Researcher: The target is a molybdopterin synthase catalytic subunit from Alphaproteobacteria: MDEMAHIRVQKAPFDVAQELAALQKKGADIGALVSFTGLVREFDNDRRITKLTLEHYPAMTERQLHAIAAEAETRFSLVHCQVIHRFGPLHPGDPIVLVITAARHRKAAFEGAEFLMDWLKTKAPFWKKEESSNGSQWVAAQESDDLAAQKWTAPTVKPNGH

The starting binder is a nanobody: QVQLQESGGGLVQPGGSLRLSCAASGFTFNNYTLSWVRQAPGEGREWVSDIASGFGIKFYADSVKGRFTIARDNVKNTLYLLMDSLKSDDTAVYYCARIDIGTGKGPEETAHWGQGTQVTVSS

This is the structural model for those sequences.
Amino acid sequence: MDEMAHIRVQKAPFDVAQELAALQKKGADIGALVSFTGLVREFDNDRRITKLTLEHYPAMTERQLHAIAAEAETRFSLVHCQVIHRFGPLHPGDPIVLVITAARHRKAAFEGAEFLMDWLKTKAPFWKKEESSNGSQWVAAQESDDLAAQKWTAPTVKPNGH
Amino acid sequence: QVQLQESGGGLVQPGGSLRLSCAASGFTFNNYTLSWVRQAPGEGREWVSDIASGFGIKFYADSVKGRFTIARDNVKNTLYLLMDSLKSDDTAVYYCARIDIGTGKGPEETAHWGQGTQVTVSS
Repeated sequence: MDEMAHIRVQKAPFDVAQELAALQKKGADIGALVSFTGLVREFDNDRRITKLTLEHYPAMTERQLHAIAAEAETRFSLVHCQVIHRFGPLHPGDPIVLVITAARHRKAAFEGAEFLMDWLKTKAPFWKKEESSNGSQWVAAQESDDLAAQKWTAPTVKPNGH
Repeated sequence: QVQLQESGGGLVQPGGSLRLSCAASGFTFNNYTLSWVRQAPGEGREWVSDIASGFGIKFYADSVKGRFTIARDNVKNTLYLLMDSLKSDDTAVYYCARIDIGTGKGPEETAHWGQGTQVTVSS
């Protein structure tokens, strides 16, 4: 069965250059590639982060990532996309996630990548535990991320006042 | 208080059909990704299907793809699993679940499960 999107959920790091090169070879009609790499930041507000641990439910995570990538390919007419998301213990500067979108033209590639990242930041089932000199805590959702993601949802399921 | 109550399980012959329901209360139904998870005797839990909040996306395990359909009725606050072409391998307790992220709490404190409903496929 042909897969149009490639999803990996893994502890191991990934090689951005290698993934870009492999994706360029997959389609004759690729006119644009967009990549986004998310990294562990050393500082979050006043806290110096020493470790970030990501937990997830493997079968749920992989299924949801496959489906959202397929939706992105359909919605934005992508030629292909790649999503690699890490889990487990990470340290400041470590890559967390790679999203690559390939499309005939740049607008679709950019929109596809933004769509995927907005979903990953707000809906993907990863729990993030930050450790610092002040102890550890689970990361809560940011309102700005939730607002950014709203542009991808359907307007209103039930019209107000009717 | 989050409440999830499954129903619609039962004994069915191979090739038969069932519709599972999960009545939900205590939360704004539309705002959450909801899941069907099953557990066969002596085995771990298997995520069967999910229906996302927003984005309009439904998810299926390969083992049920093409045979099962997840749906939600936002007026009745009810999640459904429509199961066709049932096989003996589908025999399990089926749970409805809501799993929260971004709450500032860990996964053990953010998973909400129903009581489960038994599905048995046998001749």

How does it sit?

Modeller: Its CDR2 loop lays Phe55, Ile57 and Phe59 against the target's helices, while CDR3 gathers around target Trp127. Framework Trp47 rests on target Tyr57 and Met60. Numbering is sequential along each chain, not by an antibody scheme. All structures and effects on binding here are computed, not measured.

Researcher: Binder Phe55 nestles among target Ile68, Phe115, Trp119, Lys123, Ala149 and Trp152, and Phe59 lies on target Gln64 and Ala67. Is it correct that F55K/F59T outperforms the start, our baseline?

Modeller: No, it is predicted to underperform, and cannot be placed reliably. Losing both rings probably removes useful packing, though their shares cannot be separated.

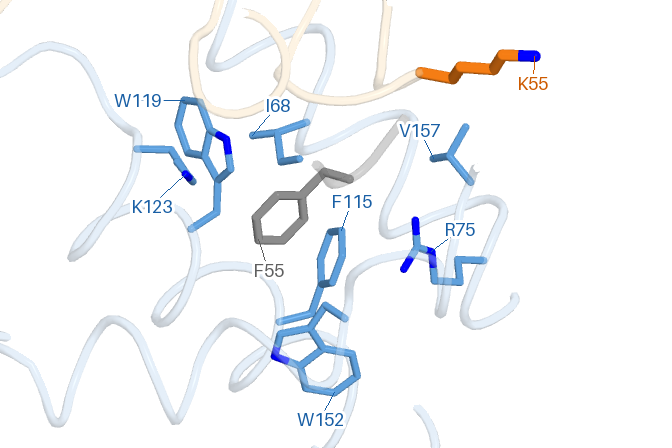
F55K overlaid on the earlier pose, with the old side chain gray, the new one orange, and target residues including Phe115, Trp119 and Trp152 blue. Throughout, dashed lines are the polar contacts of just the one model drawn; a bond that most other predictions lack is treated as absent in the text.

Researcher: F59R/G104L replaces that same Phe59 and a CDR3 glycine grazing target Trp138, Val139 and Ala140. How would it fare?

Modeller: Likely far worse than the baseline, with no dependable pose. Arginine might be repelled by target Arg63, or leucine might distort the loop.

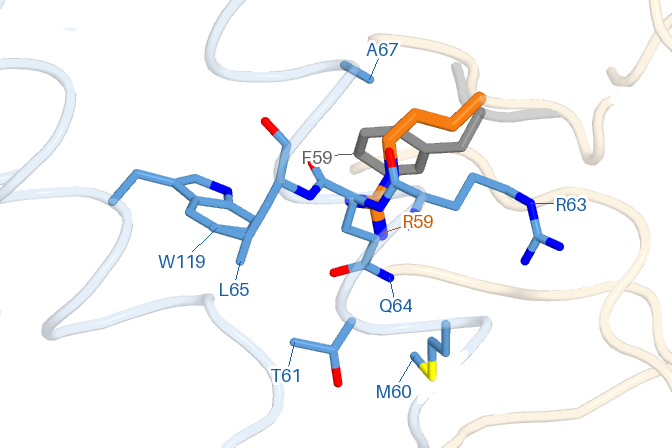
F59R overlaid on the earlier pose, near target Arg63, Gln64 and Ala67.

Researcher: In CDR3, Ile101 sits against target Lys123, Pro125 and Trp127, while Gly106 brushes target Trp127 and Trp138. Does I101V/G106W improve binding, or is it a liability?

Modeller: It is a large predicted liability. The placement is uncertain, but valine may underfill the contact, or tryptophan may crowd the loop.

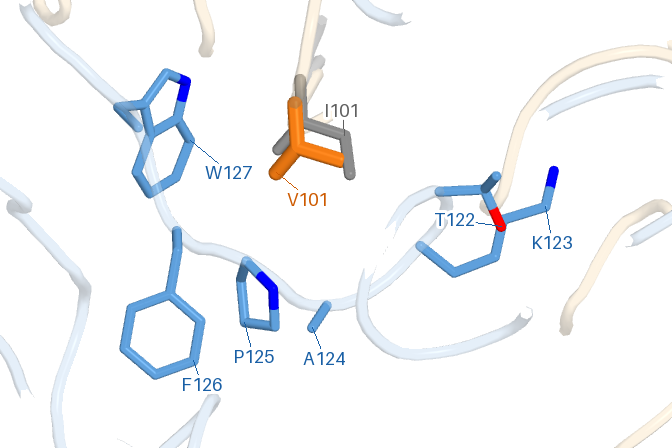
I101V beside target Lys123, Pro125 and Trp127.

Researcher: I101Y/T110G changes that isoleucine and CDR3's Thr110, which hydrogen-bonds to target Trp127. Is binding up, down or flat?

Modeller: Down, as modelled, and no trustworthy pose emerges. Glycine lacks threonine's hydroxyl and tyrosine needs more room than isoleucine, so either could disturb the fit around target Trp127.

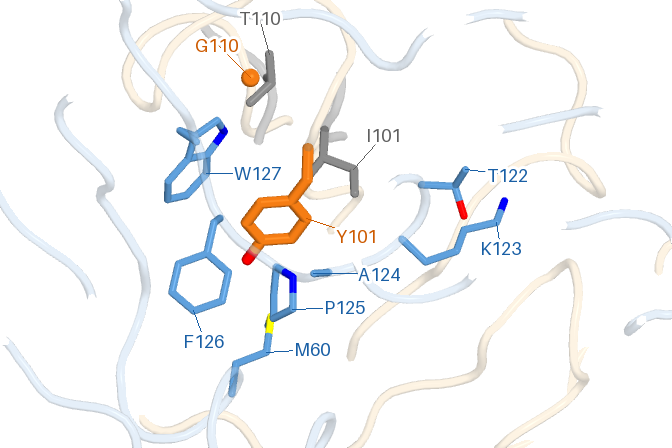
I101Y/T110G with target Met60, Pro125 and Trp127.

Researcher: T103G/T110S alters the same Thr110, plus CDR3's Thr103, which skims target Ala140. Does this variant outperform the baseline?

Modeller: Yes, it is predicted to, and it becomes the baseline. Ser110 keeps the hydrogen bond and also packs against target Trp127, while Gly103 makes no lasting contact. Binder Pro107 gains packing with target Glu55 and a backbone hydrogen bond to target Tyr57. The loop may settle more closely, through either edit or both.

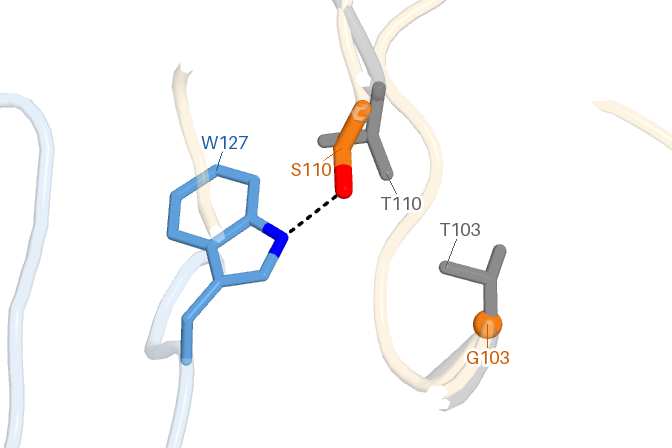
T103G/T110S, shown with target Trp127.

Researcher: Were the binder to carry S110W, replacing the serine bonded to target Trp127, how would it fare?

Modeller: Likely on par, so serine stays. Trp110 loses the hydrogen bond but spreads over target Tyr57, Met60 and Trp127. Binder Ile99 loses its packing, and binder Asp50 replaces Asp62 in a salt bridge with target Arg63. Gains and losses plausibly cancel.

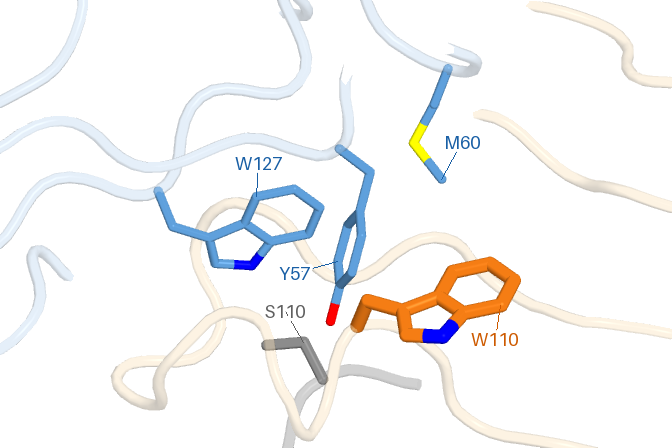
S110W beside target Tyr57, Met60 and Trp127.

Researcher: CDR2's Ser53 hydrogen-bonds to target Lys123, and binder Gly106 lightly meets target Trp127 and Trp138. Is S53F/G106Y an improvement or a liability?

Modeller: A severe liability in the prediction, leaving the pose unresolved. Phenylalanine cannot make serine's side-chain hydrogen bond, and either new ring might be too bulky.

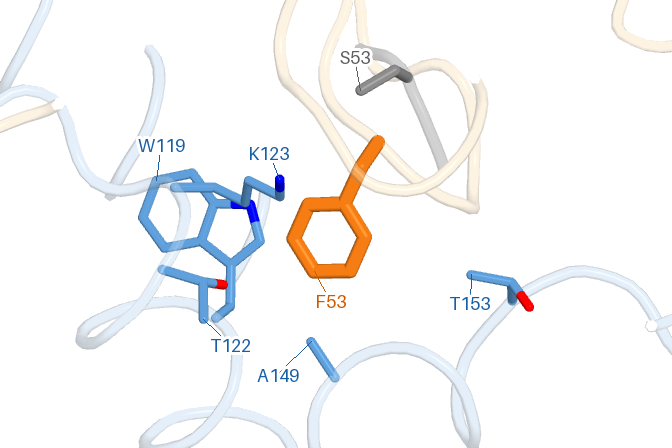
S53F near target Trp119, Thr122 and Lys123.

Researcher: Binder Ile101 now touches target Ala124, Pro125 and Trp127, the last also held by binder Ser110. Up, down or flat after I101F/S110G?

Modeller: Predicted binding is down. Phe101 meets target Met60, Pro125, Phe126 and Trp127, but Gly110 hardly reaches that tryptophan, and binder Pro107 loses its bond to target Tyr57. The ring's contacts may not repay the lost hydrogen bonds, though neither edit is isolated.

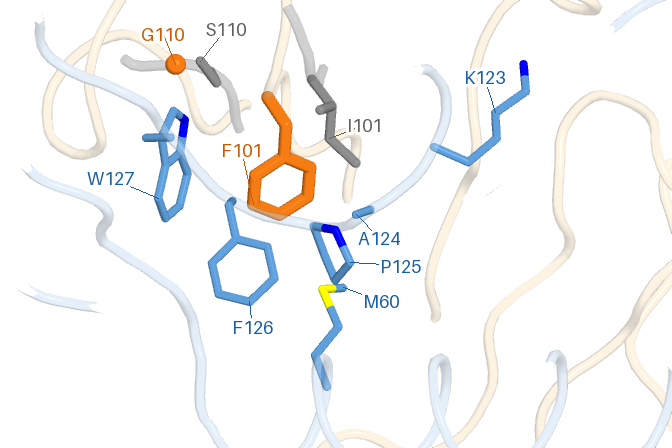
I101F/S110G with target Met60, Phe126 and Trp127.

Researcher: CDR2's Ile57 leans on target Ile68 and Glu71. Is it correct that I57N beats the baseline?

Modeller: No, it is expected to underperform. Asn57 touches target Ala67 instead, and binder Phe55 loses its packing with target Trp119, Lys123 and Ala149. This suggests that the hydrophobic isoleucine both covers the helix and braces the neighbouring ring.

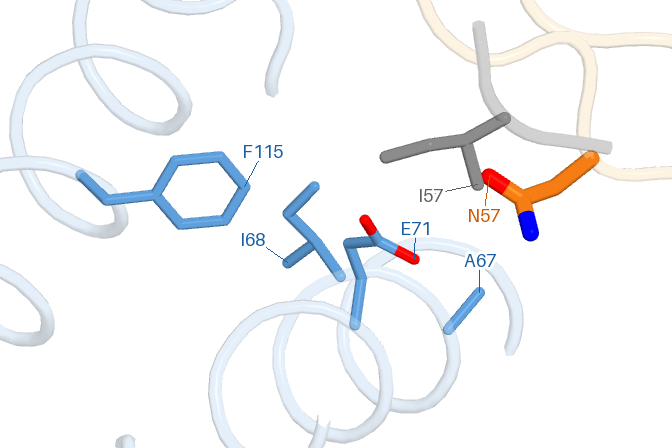
I57N beside target Ala67, Ile68 and Glu71.

Researcher: Binder Asp100 bonds through its backbone to target Trp127, which binder Gly106 only grazes. How would D100Y/G106I fare?

Modeller: Likely much worse, with no reliable placement. A backbone bond needs no particular side chain, so the cause may be a change in CDR3's shape from either edit.

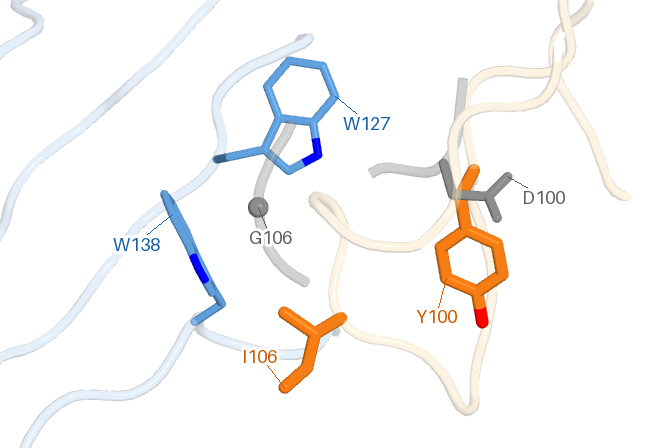
D100Y/G106I overlaid on the earlier pose, with target Trp127 and Trp138.

Researcher: CDR2's Ile51 has no stable target contact, while CDR3's Gly102 bonds backbone to backbone with target Ala141. Does I51F/G102F help or hurt?

Modeller: Neither; it is computed to be neutral and is not kept. Phe51 stays off the target. Phe102 retains the bond and adds packing with target Thr122, Lys123, Ala140 and Ala141, but binder Phe55 loses contact with that lysine, perhaps offsetting the gain.

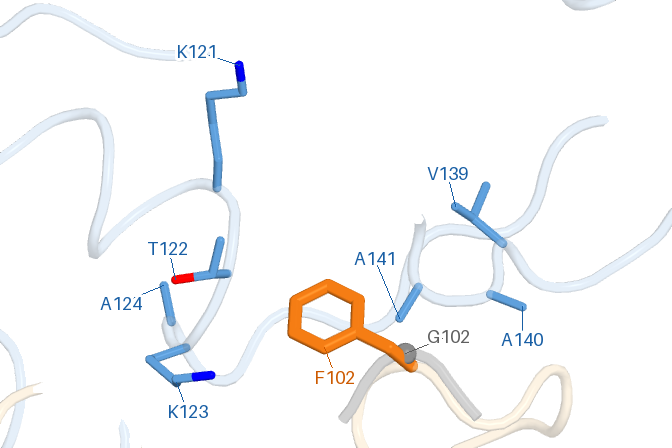
G102F among target Thr122, Lys123, Ala140 and Ala141.

Researcher: F55G removes the binder ring lying among target Phe115, Trp119, Lys123, Ala149 and Trp152. Up, down or flat?

Modeller: Down, by prediction. Gly55 makes no persistent contact and the pose shifts, with binder Phe59 gaining target Arg63 and binder Ile57 leaving target Glu71. As a lone edit, it suggests that Phe55 anchors CDR2 in this aromatic patch.

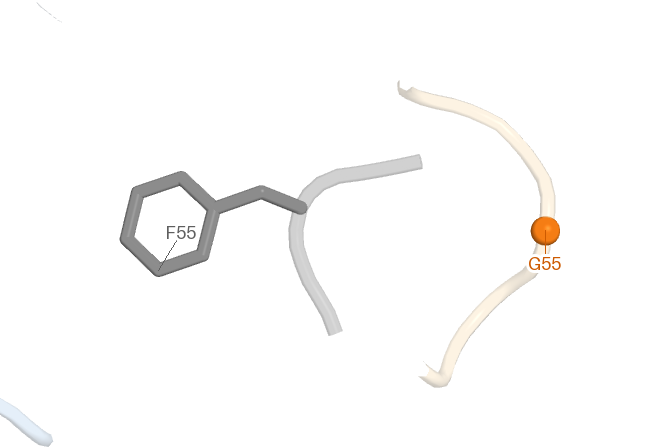
F55G with the old binder overlaid on the new pose and no target residue near enough to draw.

Researcher: CDR1's Asn31 has no consistent contact, and CDR3's Ala111 just reaches target Tyr57. Is it fair to say N31S/A111I outperforms the baseline?

Modeller: Yes, in the prediction, and both edits carry forward. Ile111 packs against target Tyr57, while Ser31 brushes target Lys123, which binder Ile101 now contacts too. The larger hydrophobic side chain may outweigh binder Pro107's lost hydrogen bond to that tyrosine, but Ser31 could also contribute.

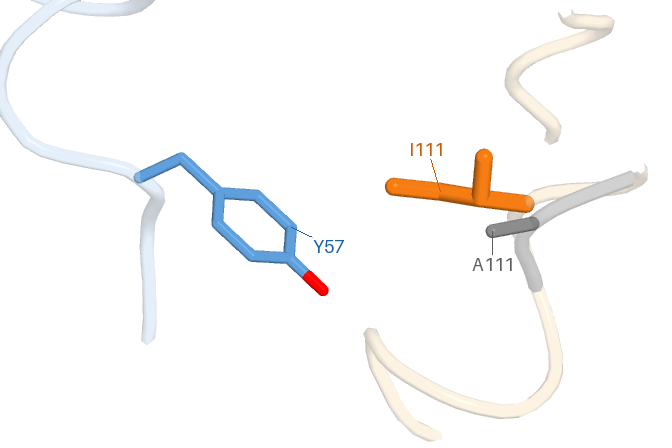
A111I beside target Tyr57.

Researcher: Binder Pro107 rests on target Glu55, Tyr57, Trp127 and Trp138. How would a P107W variant fare?

Modeller: Likely level with the baseline, so proline remains. Trp107 adds a backbone hydrogen bond to target Glu55 but gives up target Trp138, and binder Ile111 comes off target Tyr57. It seems to trade one set of contacts for another.

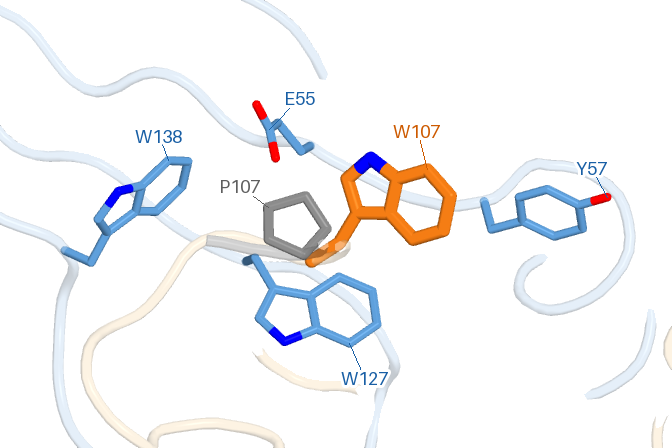
P107W with target Glu55, Tyr57, Trp127 and Trp138.

Researcher: Binder Lys105 and Gly106 both skim target Trp127 and Trp138. Does K105L/G106W improve binding, or is it a liability?

Modeller: A major predicted liability, without a credible pose. Every variant with a bulky residue at binder position 106 fares far worse, which suggests crowding or loop strain, although each carries a second edit.

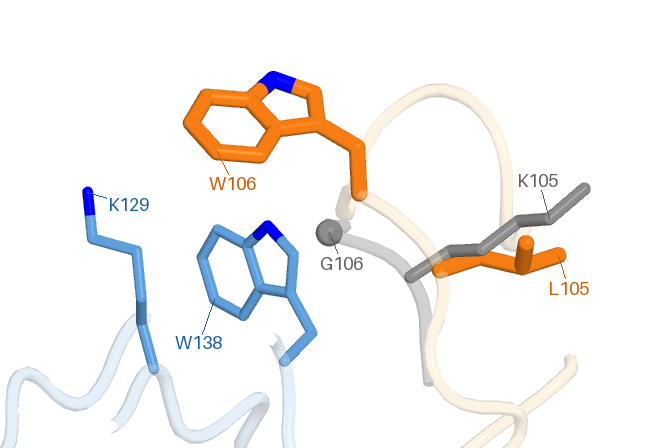
K105L/G106W near target Lys129 and Trp138.

Researcher: G106P changes only that lightly touching glycine. Up, down or flat?

Modeller: Flat, as computed, and glycine is retained. Pro106 lies against target Trp138 and binder Pro107 regains its bond to target Tyr57, but binder Glu108 approaches the like-charged target Glu55. Compact proline apparently fits, with repulsion perhaps cancelling its gains.

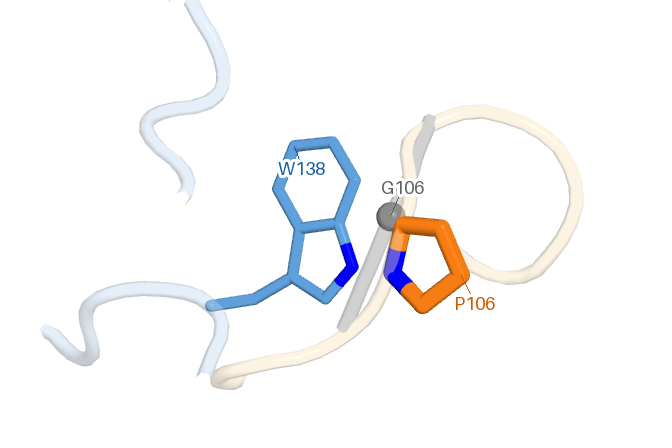
G106P beside target Trp138.

Researcher: CDR2's Ala52 makes no regular contact with the target. Is it correct that A52D outperforms the baseline?

Modeller: Correct; it is predicted to bind better and becomes the baseline. Asp52 hydrogen-bonds to target Trp119, and binder Ser53 gains a backbone bond to target Lys123. The carboxylate probably accepts a bond from the indole NH, which alanine's methyl cannot do.

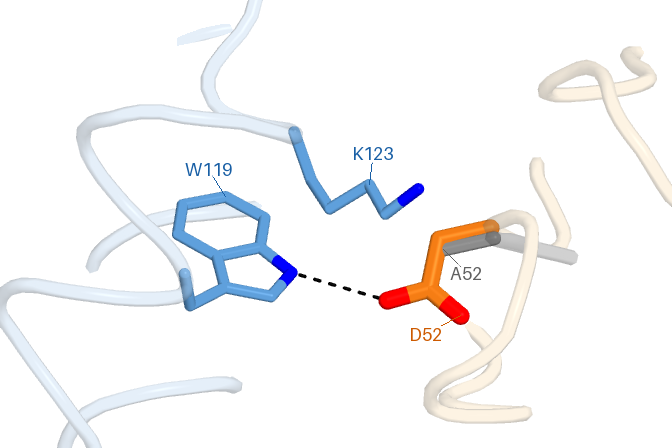
A52D with target Trp119 and Lys123.

Researcher: Which design is best overall?

Modeller: The one carrying N31S/A52D/T103G/T110S/A111I. Its predicted binding is far better than the start's, with moderate confidence in the interface. Its sequence is: QVQLQESGGGLVQPGGSLRLSCAASGFTFNSYTLSWVRQAPGEGREWVSDIDSGFGIKFYADSVKGRFTIARDNVKNTLYLLMDSLKSDDTAVYYCARIDIGGGKGPEESIHWGQGTQVTVSS

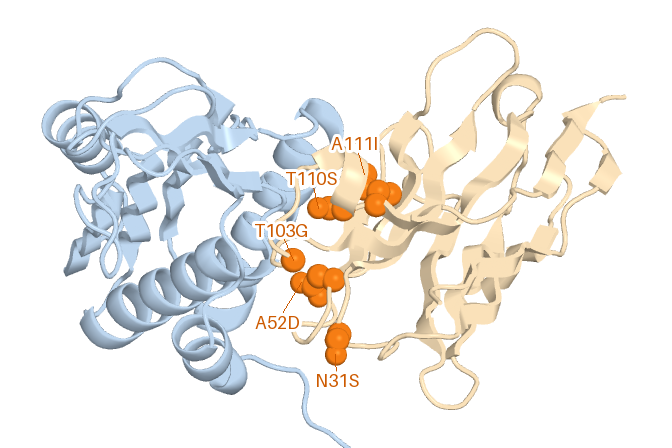
The whole final complex, with the target pale blue, the binder pale orange and side chains that differ from the start as orange spheres.

Researcher: What does this target want from a binder?

Modeller: The predictions favor hydrophobic packing supported by well-placed hydrogen bonds. In CDR2, that means aromatic Phe55 against target Phe115, Trp119 and Trp152, aliphatic Ile57 on target Ile68, and an acceptor at position 52 for target Trp119. Binder Ser53 and Phe59 seem worth keeping, on evidence from paired edits.

In CDR3, they favor surrounding target Trp127 with Ile99, Ile101, Pro107 and a small hydroxyl at 110, with hydrophobic Ile111 reaching target Tyr57. They disfavor stripping the ring from binder position 55 or putting polar asparagine at 57 and, less certainly, glycine at 110 or bulk at 106. Large aromatics at 102, 107 or 110 make new contacts but bring no clear predicted gain, probably because others are lost.